The target was a single Cache domain-containing protein, possibly represented here by just one domain.

Target sequence: MRRTLLLATGLLLAAHTAIASEYATAKDAEAMVTKAISAIKANKQATYDEITAKDPKWVDRDLYPVVYDLQGKVLAHGQNAKQVGKDLIDMKDPDGKLFVKERVDLAQSKGKFWQDYKFTDPVTKKVLPKQMYCEKLEDTVVCAGIYKR

Starting minibinder, 73 residues: MTEEQKEYLRNLEKAFPDKKTQEYFFDKMKAAPDMDTALATGREIDKEGPGNKNADKAWFQFFQYQMDKEEKQ

The target's site comprised a largely looped stretch from Gln79 to Gly96, with Lys82 and Gln83 in a helix, and the strand residues Phe119, Thr120, Lys125 and Val127. The binder faced it with its third and fourth helices. All structures and outcomes here were computed, and none was measured. Every swap was in the binder, and each mutant was compared with the parent sequence, the best design up to that point.

## Mutant 1: Glu71Lys

Glu71, on helix 4, only grazed the target's Gln79 and Asn80. With lysine there, predicted affinity was lower. The new side chain was just as peripheral, but the binder's Phe63 and Met67 lost packing against the target's Gln83 and Asn80, respectively, while its Gln64 gained contact with Phe119. The charge reversal may have shifted the helix.

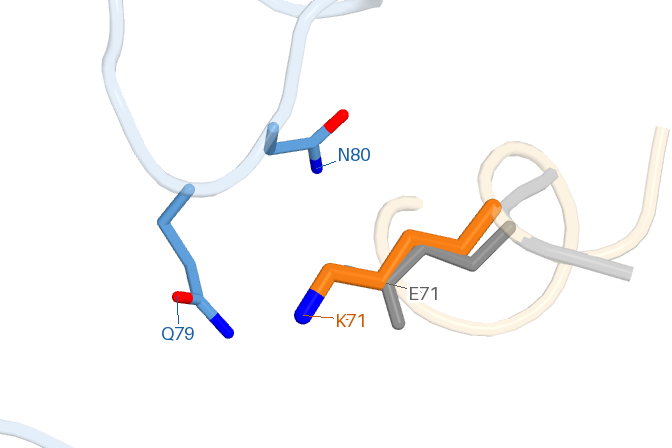
Glu71Lys beside Gln79 and Asn80, with the old side chain gray, the new one orange and target residues blue. Here and below, any dashes link polar atoms that lie close in one sampled model; the discussion ignores those that don't recur across predictions.

## Mutant 2: Met35Ala + Arg43Ile + Glu70Lys

Met35 and Glu70 rested against the target's Lys86 and Lys82, respectively, while Arg43 hydrogen-bonded to its Asp87 backbone and formed a salt bridge with Asp90. The mutant came out far behind in the prediction, and no reliable binding arrangement emerged. Reduced packing, a missing salt bridge and a positive charge near Lys82 could each have contributed.

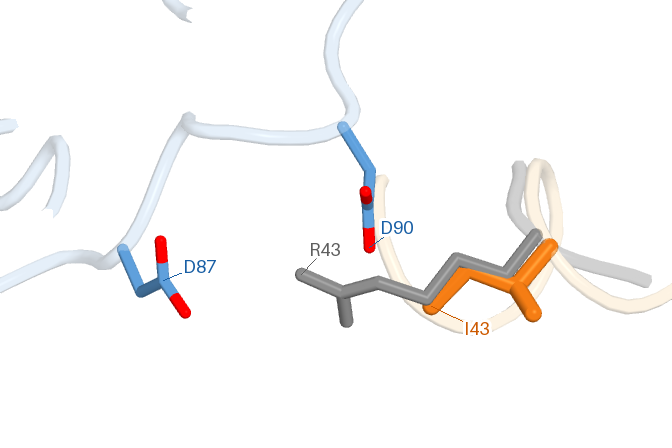
Arg43Ile, overlaid on the parent's pose, near target Asp87 and Asp90.

## Mutant 3: Leu39Met + Glu70Asp

Leu39, on helix 3, touched the target's Leu88, and Glu70 its Lys82. Predicted affinity was higher, and this became the parent sequence. Met39 reached the target's Asp90 and Met91 as well as Leu88, while Asp70 kept Lys82 and hydrogen-bonded to Gln83. The binder's Gln73 also bonded to Lys82, although Phe63 and Met67 lost some packing. Methionine's longer reach, aspartate's new bond or both may have helped.

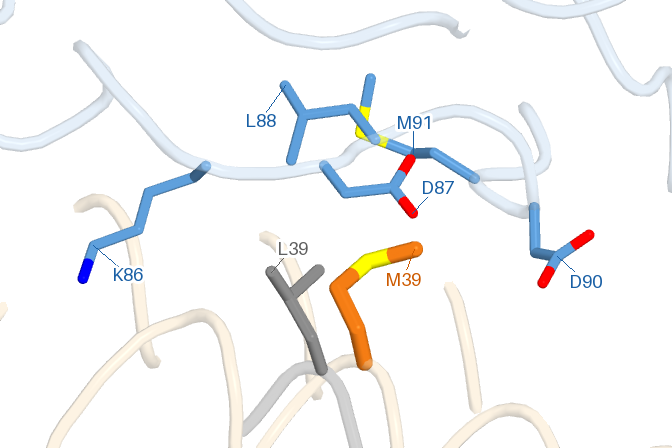
Leu39Met near target Leu88, Asp90 and Met91.

## Mutant 4: Lys30Leu

Lys30, on helix 2, had no persistent contact with the target. The mutant came out ahead in the prediction and was carried forward. Leu30 made no lasting contact either, so the interface did not explain the gain; leucine may have stabilized the binder's own fold.

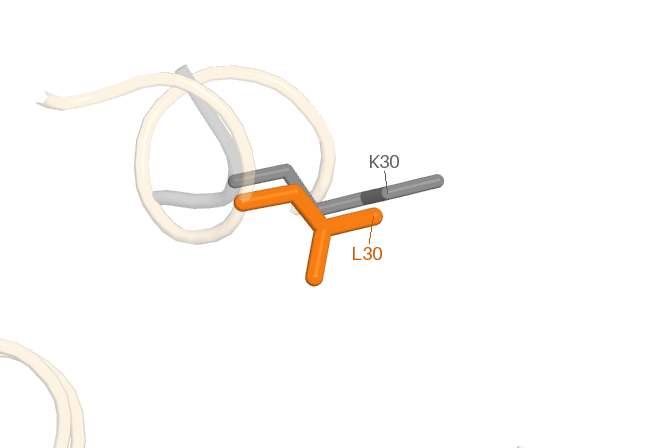
Lys30Leu, with no target residue close enough to draw.

## Mutant 5: Trp59Phe

In the current parent, Trp59 on helix 4 lay against the target's Lys92. Predicted affinity was essentially unchanged, and the parent was kept. Phe59 leaned on the target's Met91 instead, and a hydrogen bond from binder Glu71 to target Gln79 disappeared. The smaller aromatic ring appeared sufficient.

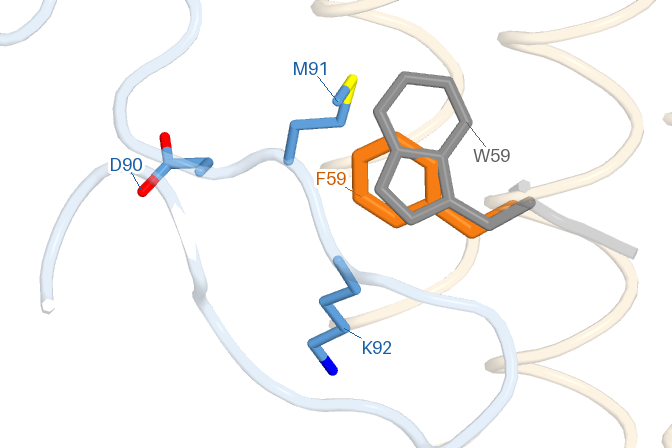
Trp59Phe near target Asp90, Met91 and Lys92.

## Mutant 6: Asp56Ala + Phe63Ile + Glu71Ala

All three positions lay on helix 4. Asp56 formed a salt bridge with the target's Lys92 and touched Gly96, Phe63 nestled against its Leu88, Met91 and Phe119, and Glu71 bonded to its Gln79. Together, the swaps left predicted affinity much lower. Ala56 merely brushed Gly96, Ile63 retained only Met91, and Ala71 had no stable partner. Any of these losses could have mattered.

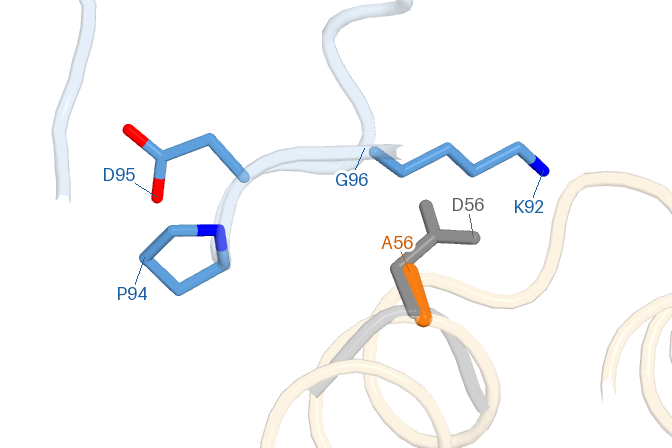
Asp56Ala near target Lys92, Pro94, Asp95 and Gly96.

## Mutant 7: Asp56Ala

This swap altered only the aspartate paired with the target's Lys92. The prediction put the mutant far behind. Ala56 skimmed the target's Asp93, Pro94 and Gly96 but could form no salt bridge, suggesting that the charge pair was a major anchor.

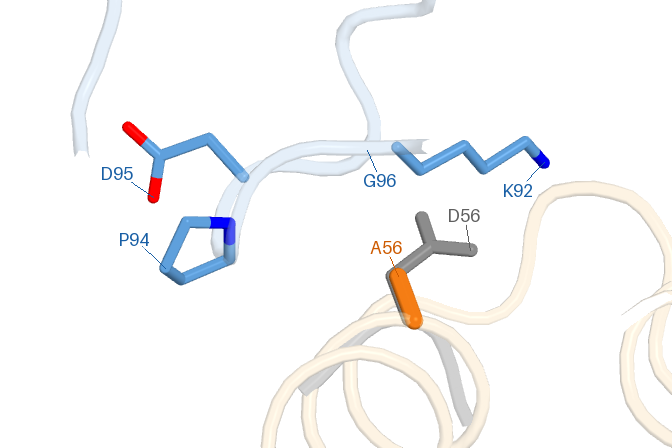
Asp56Ala beside target Lys92 and Gly96.

## Mutant 8: Asp56Ala + Phe63Ile + Gln64Asp

Besides the Lys92 partner Asp56 and the aromatic Phe63, this mutant replaced Gln64, which touched and hydrogen-bonded to the target's Thr120. Predicted affinity was far lower. Asp64 preserved both interactions, whereas Ile63 held only the target's Met91 and Ala56 lacked the salt bridge, probably loss enough by itself.

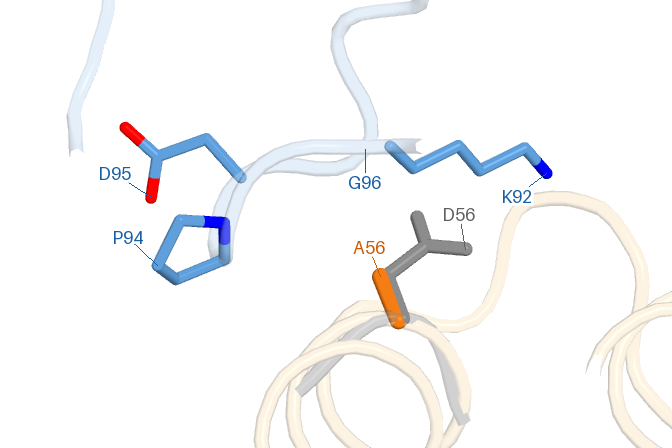
Asp56Ala facing target Lys92, Pro94, Asp95 and Gly96.

## Mutant 9: Phe63Ile

Phe63 spanned the target's hydrophobic Leu88, Met91 and Phe119. Isoleucine alone came out behind in the prediction. It contacted only Met91, and binder Glu71 lost its bond to target Gln79. In this setting, the shorter, branched side chain seemed to cover the patch less well.

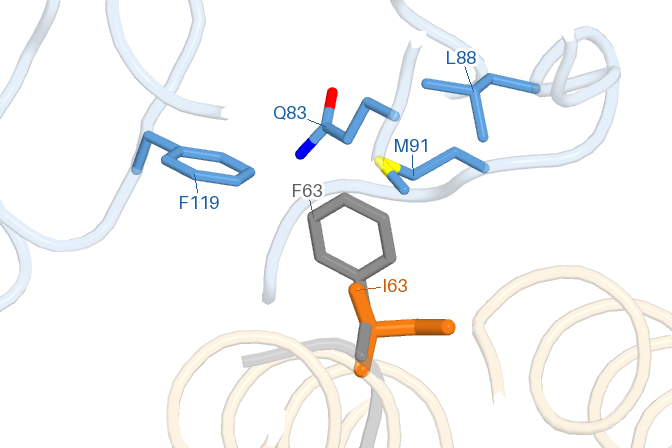
Phe63Ile among target Gln83, Leu88, Met91 and Phe119.

## Mutant 10: Lys57Ala

Lys57, on helix 4, made only glancing contact with the target's Pro94. Predicted affinity was lower with alanine. That faint contact persisted, while binder Glu71 lost its bond to target Gln79. The local contacts offered no clear explanation.

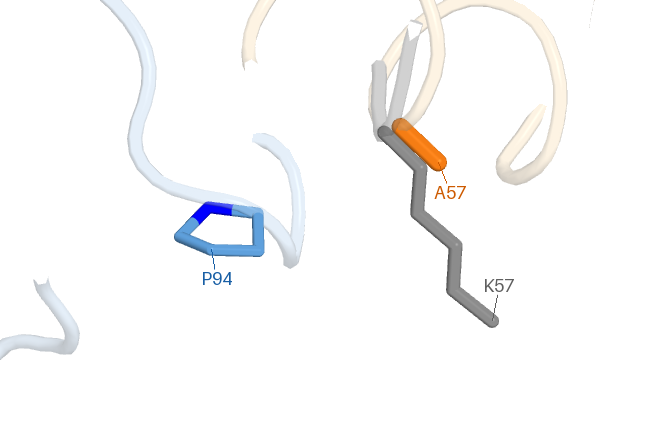
Lys57Ala near target Pro94.

## Mutant 11: Asp56Ala + Phe63Ile

Asp56 paired with the target's Lys92, and Phe63 covered the patch around its Met91. The double mutant fell far behind in the prediction. Ala56 hardly met the target loop and Ile63 kept Met91 alone, repeating the losses seen with each single swap.

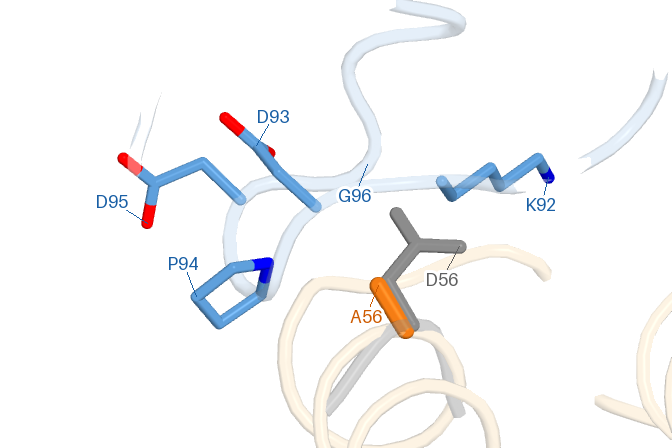
Asp56Ala alongside the target loop from Lys92 to Gly96.

## Mutant 12: Phe60Leu

Phe60, on helix 4, sat against the target's Asp93, Pro94 and Phe119. Leucine gave a much lower predicted affinity, and the complex could not be modelled with confidence. A flat aromatic ring probably fitted between the proline and phenylalanine in a way that leucine could not.

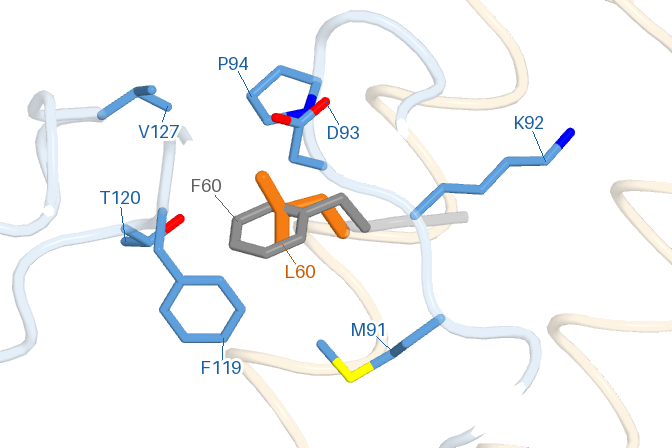
Phe60Leu near target Asp93, Pro94, Phe119 and Val127.

## Mutant 13: Phe60Tyr + Met67Val + Asp70Gln

Phe60 contacted the target's Asp93, Pro94 and Phe119. Met67 also touched Phe119 and made a backbone hydrogen bond with target Asn80, while Asp70 lay against Lys82. In the prediction, this combination came out far behind.

Tyr60 kept the ring's contacts, added the target's Met91 and hydrogen-bonded to Thr120. Gln70 still touched Lys82, but Val67 lost Phe119 and scarcely reached Asn80 or Gln83. The bonds from binder Glu71 and Gln73 vanished too. The shortened side chain at 67 was a plausible cause, though no swap was tested alone.

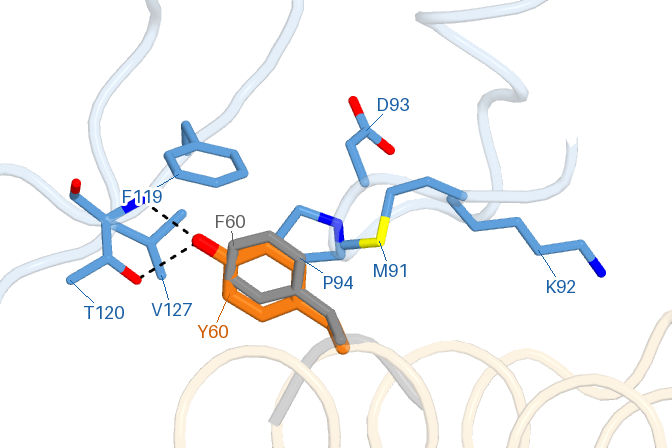
Phe60Tyr near target Met91, Pro94, Phe119 and Thr120.

## Mutant 14: Gln22Arg + Asp56Ser + Asp70Glu

Gln22, on helix 2, had no regular target partner; Asp56 paired with the target's Lys92, and Asp70 touched its Lys82. Predicted affinity was much lower. Arg22 stayed off the interface, and Glu70 kept Lys82 and added a backbone hydrogen bond with it. Ser56 lost the salt bridge, the likeliest cause, since serine is polar but uncharged.

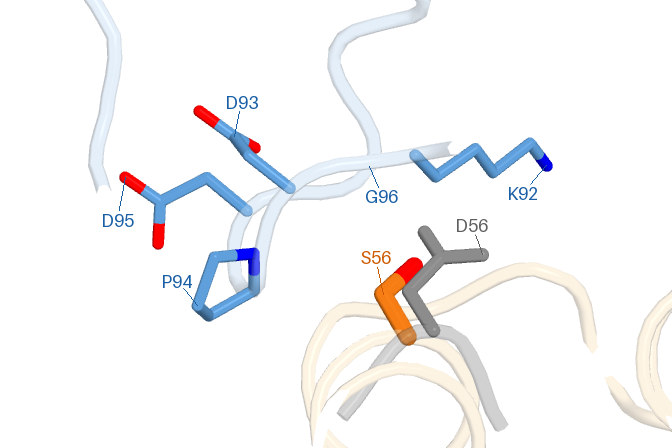
Asp56Ser alongside target Lys92 to Gly96.

## Mutant 15: Asp56Ser + Gln64Lys + Asp70Glu

The replaced residues engaged the target's Lys92, Thr120 and Lys82, respectively. This mutant landed far behind in the prediction. Ser56 formed no salt bridge, Lys64 touched Thr120 without a hydrogen bond, and Glu70 behaved as before. Binder Asp36, Glu71 and Gln73 also lost interactions. The missing charge at 56 again probably weighed heavily.

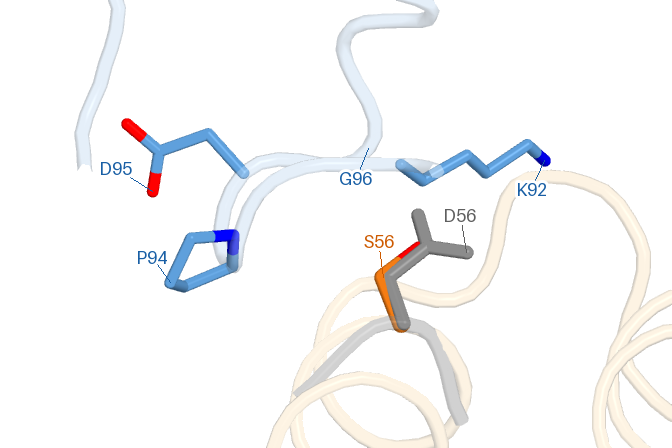
Asp56Ser near target Lys92, Pro94, Asp95 and Gly96.

## Mutant 16: Lys47Arg + Asp56Ala

Lys47, on helix 3, made no sustained target contact, whereas Asp56 held the target's Lys92. Predicted affinity proved far lower. Arg47 found no partner, Ala56 only skirted the loop, and binder Glu71 lost its bond to target Gln79. The conservative swap at 47 evidently did not make up for the lost salt bridge.

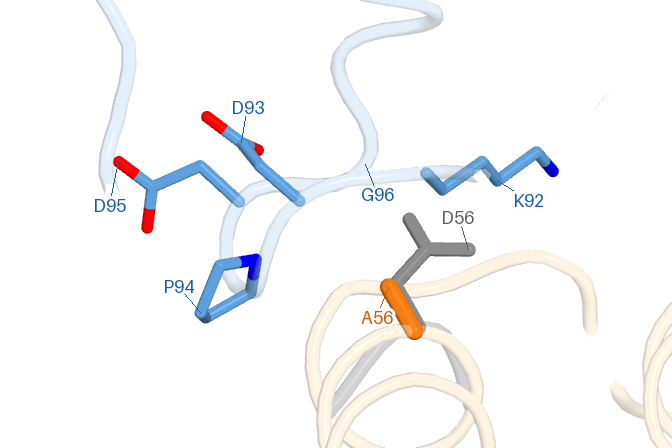
Asp56Ala near target Lys92, Asp93, Pro94, Asp95 and Gly96.

## Mutant 17: Trp59Phe + Phe63Ile + Gln64Asp

Trp59 lay on the target's Lys92, Phe63 on its Leu88, Met91 and Phe119, and Gln64 bonded to its Thr120. The mutant came out ahead in the prediction and replaced the parent sequence.

Phe59 touched the target's Asp90 and Lys92, Ile63 touched Met91, and Asp64 kept the Thr120 bond. Binder Met35 now reached target Leu88, and Met67 gained Gln83 and Met91. Alone, Trp59Phe had been neutral and Phe63Ile unfavorable, while Gln64Asp was never isolated. The smaller side chains may together have let the helices settle closer, with the methionines covering what Phe63 had vacated.

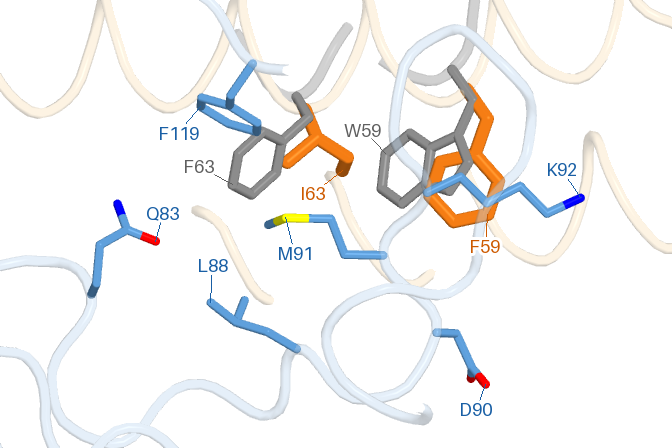
Trp59Phe and Phe63Ile near target Leu88, Asp90, Met91, Lys92 and Phe119.

## The resulting design

Mutant 17 was the best overall, carrying Lys30Leu + Leu39Met + Trp59Phe + Phe63Ile + Gln64Asp + Glu70Asp. Its interface was modelled with confidence, and its predicted affinity was far higher than the starting design's.

Final sequence: MTEEQKEYLRNLEKAFPDKKTQEYFFDKMLAAPDMDTAMATGREIDKEGPGNKNADKAFFQFIDYQMDKDEKQ

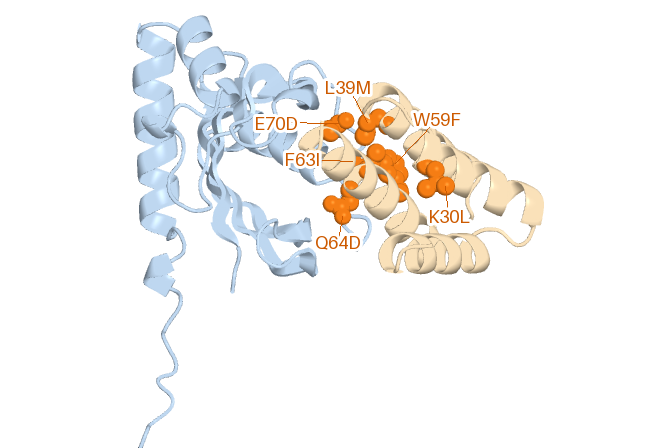
The final complex, with the target pale blue, the binder pale orange and side chains differing from the start as orange spheres.

The predictions most clearly favored two binder residues: an acidic Asp56 facing the target's Lys92, and an aromatic Phe60 against its Pro94 and Phe119. Around them, they favored hydrophobic coverage of the target's Leu88, Met91 and Phe119, supplied by methionines at 35, 39 and 67 and isoleucine at 63, with either tested aromatic at 59.

The favored polar rim matched binder Asp36 to target Lys86, Asp46 to Lys92, and Arg43 to Asp87 and Asp90. Binder residues 64, 70, 71 and 73 offered hydrogen bonds to the target's Thr120, Gln83, Gln79 and Lys82, respectively, though most of these were not tested individually. Away from the interface, leucine was preferred to lysine at 30.

The predictions argued against alanine or serine at 56, leucine at 60, alanine at 57 and lysine at 71. They favored isoleucine at 63 only alongside Phe59 and Asp64, with Asp56 intact.